Target, a PAAR motif-containing protein from Andreprevotia lacus DSM 23236 (possibly a single domain): MGARHIACVGDLTTTGGVVLPHGANTTLLFGRRTAIIGGMATCLACKGVGTIAKSGGARRLIGDGKEVALHDDIVQCACPSPPKVIAGQHDSSYTDQA

Starting binder, a 91-residue minibinder: DQQAMAAVLEANFELMMRAMEKMGAESPEFYEEFMEVLMNAAERILPGKKRRKFRKLFRSYRRRFKKSKKYKEFMRLFRRFHEEIRKAARQ

Predicted starting complex, target first:
Amino acid sequence: MGARHIACVGDLTTTGGVVLPHGANTTLLFGRRTAIIGGMATCLACKGVGTIAKSGGARRLIGDGKEVALHDDIVQCACPSPPKVIAGQHDSSYTDQA
Amino acid sequence: DQQAMAAVLEANFELMMRAMEKMGAESPEFYEEFMEVLMNAAERILPGKKRRKFRKLFRSYRRRFKKSKKYKEFMRLFRRFHEEIRKAARQ
């Protein structure tokens, strides 16, 4: 039950969607903005835009007052089974449980 | 195939446009982040030769996007860029 990779703006989702910019001044990882809980992602399955929510543990790194999203966090959209965020970078992780 | 990949790119483009309208983006840095997201998606979806053509088109529009100071001006250019992508995808 280790750390999960930190998600970034531009990462894909399991339904072919993309994590969208959020406007907050969060940390950059390899030139890309970290993703946030409450940020948006597109979903090609339901053809809509959803909101990124926590999956797994609730503990998060905080950037610019926002909680950072992790690999396998979900996209709350119209899909009956929520899509998951796929972290594209594999060098930075965070342990979401105490 | 090429048609399916172009449809995926176009669908994400449409959804990105809706998201930007909802967010009310007014910062040049925010506009640049959307363009970078679009470029990254295109690089993951398009095959080699089309990826290079898209990158070339993207560079020509990126300079104009960087000069945009107002939301309406940015959205106008973004819509024009989207239409060029749709035309390229149909070919």
């Amino acid at each position: 039950m280790g750390a999960r990779h930190i998600a970034c703006v531009g990462d894909l989702t399991t339904t072919g969607g993309v994590v969208l910019p959020h406007g907050a001044n969060t940390t950059l990882l390899f030139g890309r903005r970290t993703a946030i809980i409450g940020g948006m992602a597109t979903c090609l399955a339901c053809k809509g835009v959803g909101t990124i929510a926590k999956s797994g543990g609730a503990r998060r790194l905080i950037g610019d007052g926002k909680e950072v999203a992790l690999h396998d966090d979900i996209v709350q959209c119209a899909c009956p089974s929520p899509p998951k965020v796929i972290a594209g970078q594999h060098d930075s992780s965070y342990t979401d449980q105490a | 195939d090429q048609q399916a990949m172009a449809a995926v790119l176009e669908a994400n483009f449409e959804l990105m446009m809706r998201a930007m309208e909802k967010m009310g983006a007014e910062s040049p840095e925010f506009y640049e982040e959307f363009m970078e997201v679009l470029m990254n998606a295109a690089e993951r979806i398009l095959p080699g030769k089309k990826r290079r053509k898209f990158r070339k088109l993207f560079r020509s529009y990126r300079r104009r996007f960087k000069k945009s100071k107002k939301y309406k001006e940015f959205m106008r250019l973004f819509r024009r860029f989207h239409e060029e992508i749709r035309k390229a995808a149909r070919q």

The site spanned target strands and loops. Binder helix 1 lay against the target's Gly16, Val18, Leu20, Met40, Thr42, Leu44, Lys47 and Gly48, while helix 2 covered its Gly10, Leu12, Pro21 and Gly23, near Arg32. All structures and binding outcomes here were computed, not measured. Each mutant was built on, and compared with, the best design so far, called the template; edited residues are always the binder's.

## Mutant 1

Glu33→Lys with Phe34→His was predicted to weaken binding greatly. Both original helix 2 residues had packed against target Pro21, and the mutant could not be placed reliably. Charge reversal near target Arg33 or a more polar ring beside the proline may have been responsible.

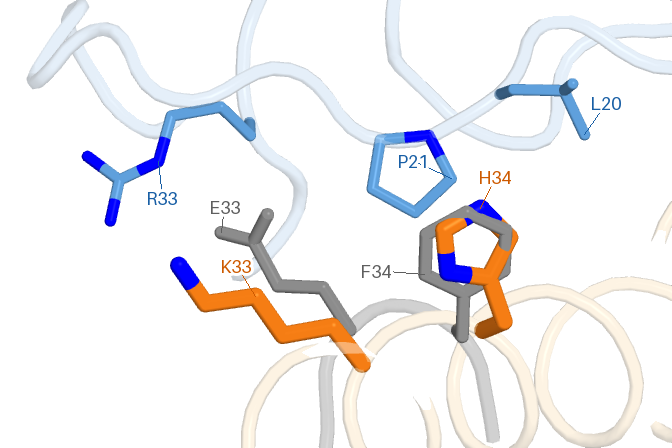
Glu33→Lys and Phe34→His near target Leu20, Pro21 and Arg33, with old side chains gray, new ones orange and target residues blue. These views use one predicted model apiece and draw its polar contacts as dashes; some don't hold up in repeat predictions, and the text doesn't count them.

## Mutant 2

The Ala11→Leu, Arg18→Glu, Arg44→Ala form was predicted to grip about as tightly as the template, which was retained. Leucine preserved the contact with target Leu44. Position 18 lost its hydrogen bond to the target's Lys47 backbone, and position 44 lost its hold on target Gly10 and Leu12. Either these contacts mattered little or something offset them, perhaps relief of repulsion from target Arg32.

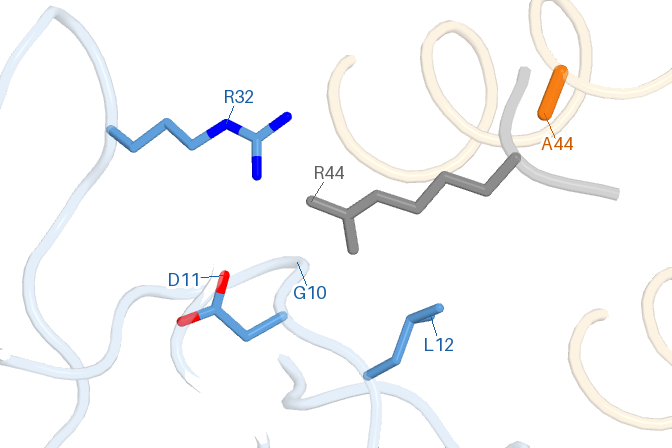
Arg44→Ala with target Gly10, Asp11, Leu12 and Arg32.

## Mutant 3

Combining Leu15→Ile, Glu33→Leu and Phe34→Leu impaired predicted binding. Leu15 had rested on target Thr42, Lys47 and Gly48, and the other two on Pro21; no dependable binding arrangement emerged for the mutant. Hydrophobicity alone seemed insufficient across these positions.

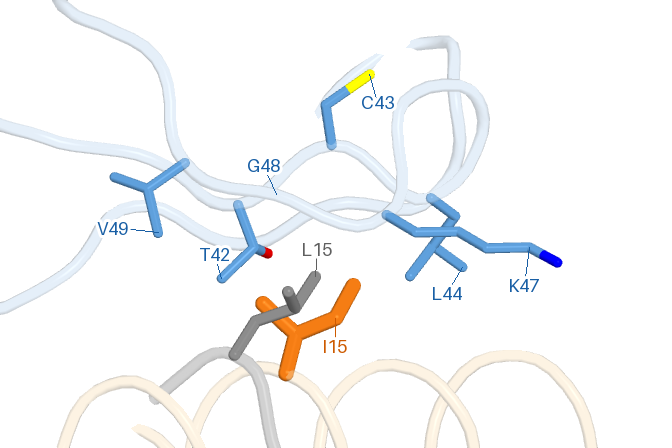
Leu15→Ile among target Thr42, Leu44, Lys47 and Gly48.

## Mutant 4

The computed effect of Asn40→Met on affinity was beneficial, and this mutant became the template. The helix 2 asparagine had only grazed target Arg32, whereas methionine packed against both Arg32 and Gly10. Binder Phe34 also gained contact with target Leu20. A longer, flexible, nonpolar side chain probably covered the exposed glycine and the arginine's aliphatic stem better.

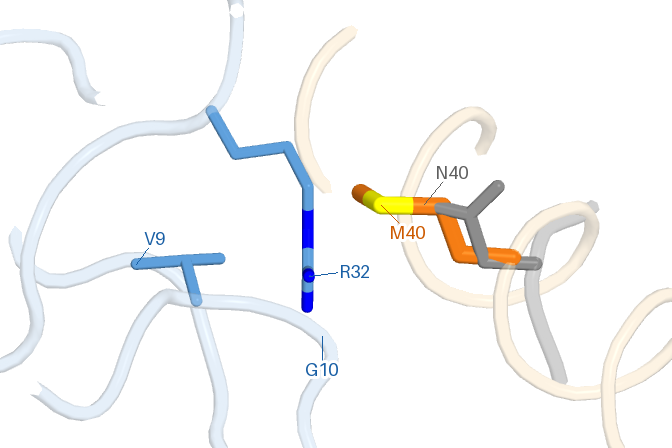
Asn40→Met beside target Val9, Gly10 and Arg32.

## Mutant 5

Together, Leu15→Gln, Arg18→Lys and Arg44→Tyr sharply weakened modelled binding. Glutamine still met target Thr42 and Lys47 but no longer Gly48. Neither Lys18 nor Tyr44 engaged the target, removing the arginines' backbone hydrogen bonds and a salt bridge to target Asp11. Since mutant 2 had tolerated losing both arginines, the polar residue at 15 was a plausible, unproven cause.

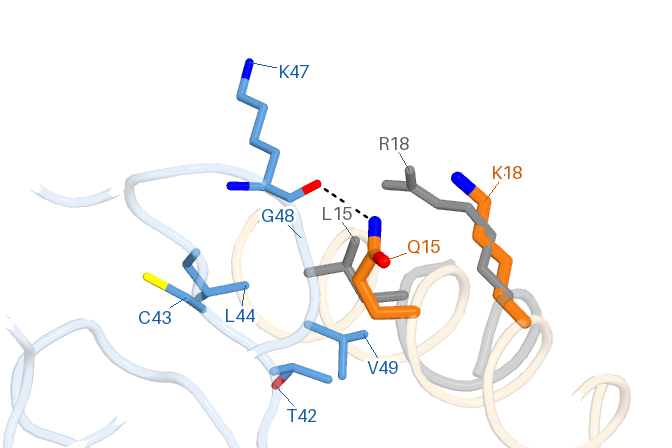
Leu15→Gln and Arg18→Lys with target Thr42, Lys47 and Gly48.

## Mutant 6

The Ala11→Asn, Phe34→Tyr form was expected to grip less tightly. Asn11 only brushed target Leu44, where alanine had packed. Tyr34 kept the contacts with target Leu20 and Pro21, while binder Arg44 lost its salt bridge to Asp11. Both edits put polar groups beside nonpolar surfaces, and either could have been costly.

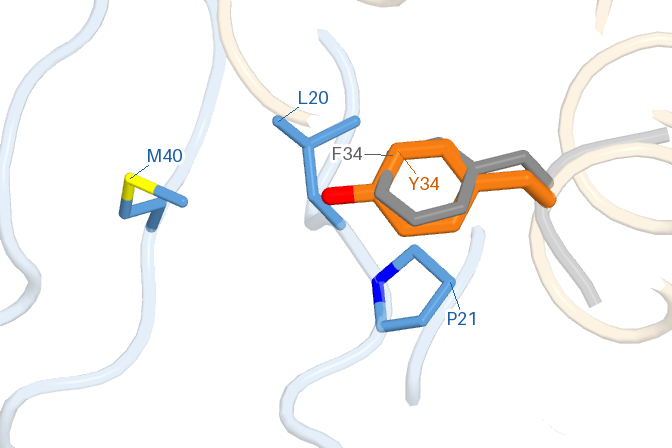
Phe34→Tyr near target Leu20, Pro21 and Met40.

## Mutant 7

Asn12→Arg impaired computed binding. The helix 1 asparagine had hydrogen-bonded to the target's Gly16 backbone and to Thr42. Arginine kept the Gly16 bond and touched Val18 and Leu44, but lost the Thr42 bond. Target Leu44 also exchanged binder Val8 and Ala11 for Leu15. The compact amide apparently fitted this spot better than a long cation.

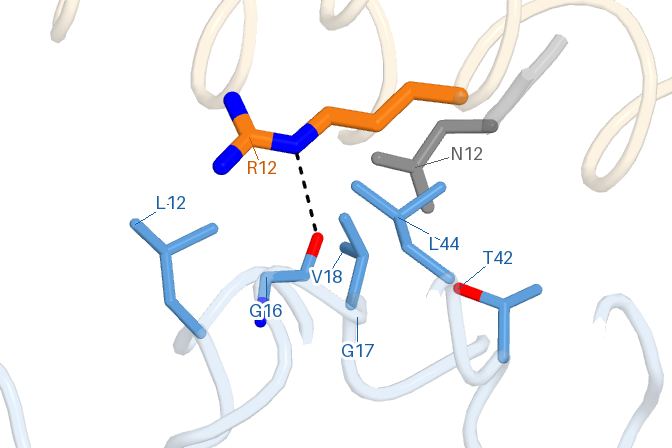
Asn12→Arg with target Gly16, Val18, Thr42 and Leu44.

## Mutant 8

The predicted effect of Val8→Ala with Lys22→Arg was strongly beneficial, and both helix 1 edits entered the template. Alanine largely withdrew from target Leu44, and Arg22 made a glancing contact with target Val49. Elsewhere, binder Asn12 packed against target Val18 and binder Glu33 formed a salt bridge with target Arg33, although the Asp11 bridge disappeared. The helices may have settled more favorably, but neither edit could be credited alone.

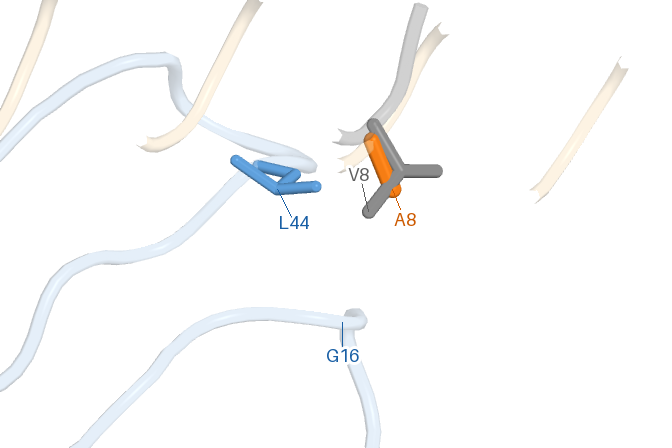
Val8→Ala near target Gly16 and Leu44.

## Mutant 9

Glu33→Phe was predicted to weaken binding substantially. The ring packed against target Val9, Gly10 and Pro21 but could not replace the salt bridge to target Arg33. The binder shifted, losing contacts with target His22, Leu44 and Gly48. Alongside mutants 1 and 3, this suggested that an acid suited the position better than a base or a hydrophobe.

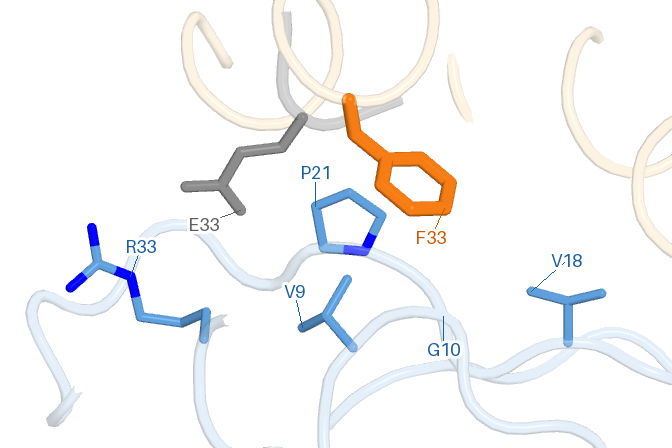
Glu33→Phe with target Val9, Gly10, Pro21 and Arg33.

## Mutant 10

The Val37→Glu form gripped far less tightly in the prediction. Valine, on helix 2, had nestled against target Gly10, Val18 and Pro21; glutamate reached only Val9. Binder Met40 lost its packing too. A carboxylate was probably ill suited to this nonpolar patch, where it would shed water without finding a charged partner.

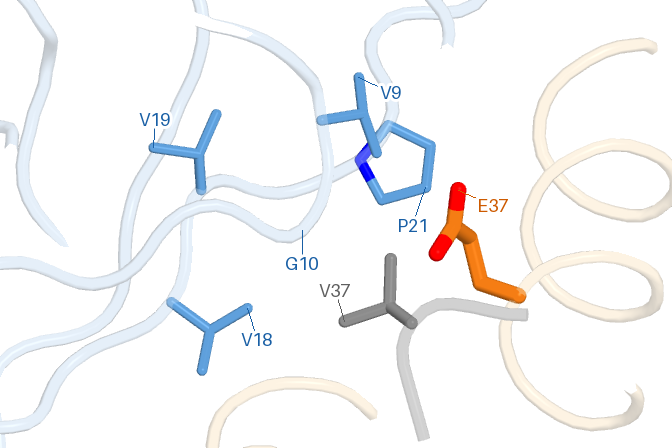
Val37→Glu among target Val9, Gly10, Val18 and Pro21.

## Mutant 11

Phe30→Tyr did not appreciably move predicted binding and was not kept. The helix 2 ring still lay along target Pro21, His22 and Gly23, and its hydroxyl allowed a hydrogen bond to the Pro21 backbone. That bond may only have replaced one to water.

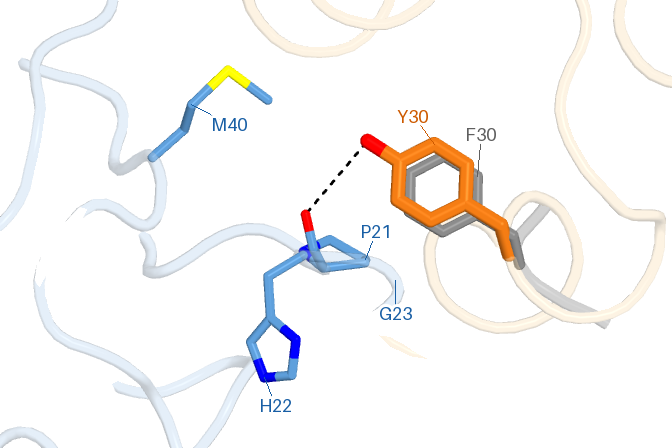
Phe30→Tyr along target Pro21, His22 and Gly23.

## Mutant 12

The expected effect of Met23→Glu with Lys49→Arg on affinity was detrimental. Position 23, on helix 1, still packed against target Met40, and position 49, on helix 3, made no lasting contact before or after. Binder Met16 and Ala19 gained packing, while Val37 lost target Val18. These changes offered no clear explanation.

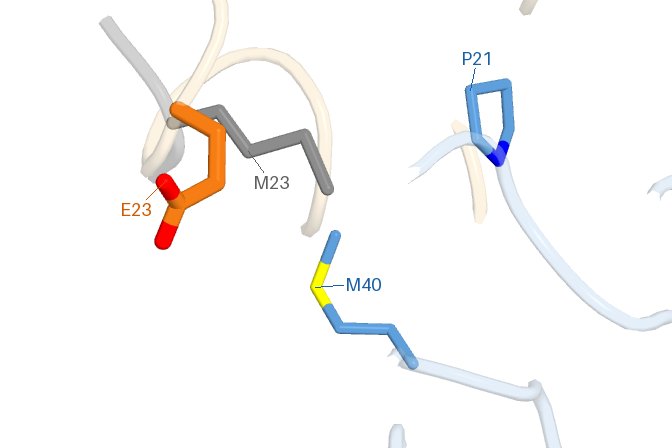
Met23→Glu near target Pro21 and Met40.

## Mutant 13

Met23→Glu, Met39→Leu and Glu43→Met together strengthened predicted binding, and all were carried into the template. Glu23 stayed against target Met40, now joined by binder Ala19. Positions 39 and 43, on helix 2, remained off the interface. Because Glu23 had also appeared in mutant 12, the accompanying edits seemed to make the difference, possibly through the binder's own packing.

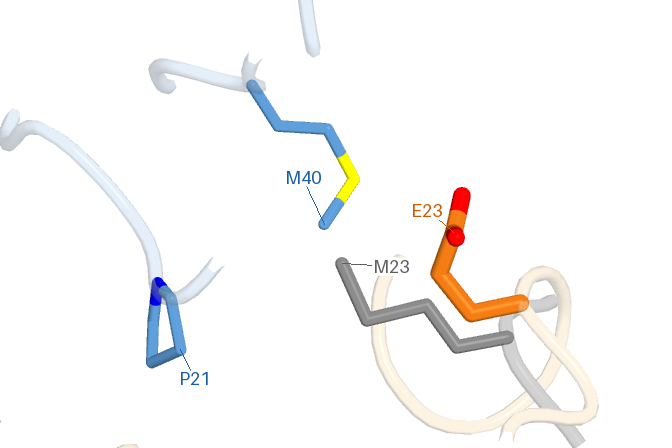
Met23→Glu with target Pro21 and Met40.

## Mutant 14

The Leu9→Phe form was modelled to grip about as tightly, and the template stood. Neither side chain at this helix 1 position engaged the target. Binder Val37 lost contact with target Val18 at no evident cost.

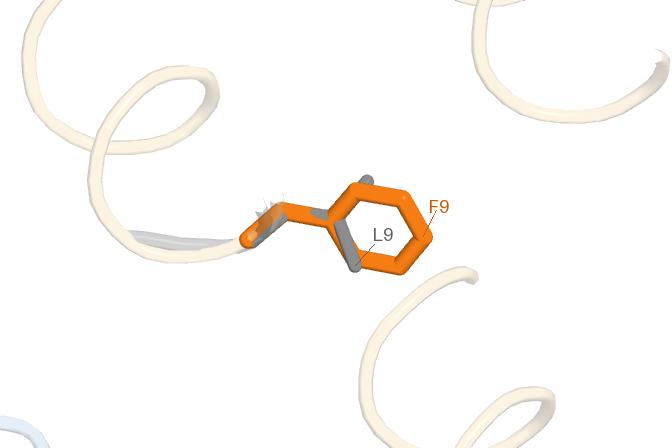
Leu9→Phe, with no target residue close enough to be drawn.

## Mutant 15

Phe30→Tyr with Arg86→Val made little difference to computed binding and was not adopted. Tyrosine added target Gly23 to the Pro21 and His22 contacts, while binder Phe34 lost target Leu20. Position 86, on helix 4, stayed out of contact. Either aromatic residue again appeared acceptable at 30.

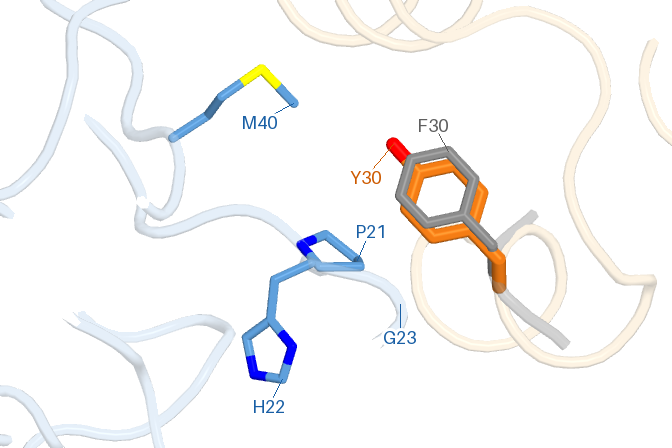
Phe30→Tyr beside target Pro21, His22 and Gly23.

## Mutant 16

The predicted effect of Met40→Gln with Arg44→Lys was strongly detrimental. Glutamine hydrogen-bonded to target Arg32 but left Gly10 uncovered. Lysine reproduced the arginine's contacts and added a salt bridge to target Asp11. Elsewhere, the bridge to target Arg33 and Val37's contact with target Val18 were lost. The result was consistent with mutant 4's preference for methionine over an amide, though the lysine may have contributed.

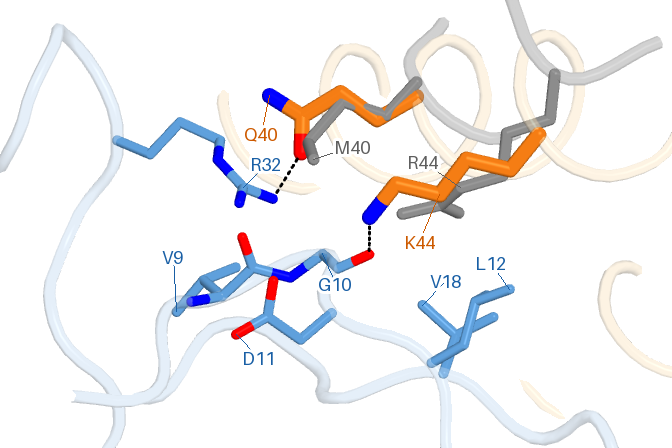
Met40→Gln and Arg44→Lys with target Gly10, Asp11, Leu12 and Arg32.

## Final design

Mutant 13 was the best overall, with a confidently modelled interface and far better predicted binding than the starting binder. It carried Val8→Ala, Lys22→Arg, Met23→Glu, Met39→Leu, Asn40→Met and Glu43→Met.

Final sequence: DQQAMAAALEANFELMMRAMEREGAESPEFYEEFMEVLLMAAMRILPGKKRRKFRKLFRSYRRRFKKSKKYKEFMRLFRRFHEEIRKAARQ

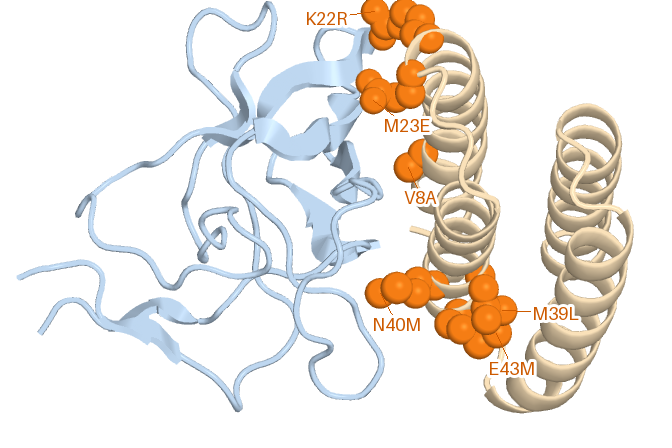
The final complex, with the target pale blue, the binder pale orange and side chains that differ from the start as orange spheres.

## What the predictions favored

On helix 2, the predictions favored nonpolar cover for target Gly10, Val18, Leu20 and Pro21: binder Val37, Met40, Phe or Tyr at 30 and, less certainly, Phe34, which was never edited alone. They also favored an acid at binder position 33, opposite target Arg33.

On helix 1, they favored Asn12, bonded to target Gly16 and Thr42. Grouped edits pointed more tentatively to Leu15 against target Thr42, Lys47 and Gly48, a nonpolar residue at 11 against target Leu44, and Ala8 paired with Arg22.

The clearest things to avoid were glutamate at binder position 37, phenylalanine at 33, arginine at 12 and a polar amide at 40. Added hydrogen bonds or salt bridges did not reliably improve predicted binding, especially when packing was lost alongside them.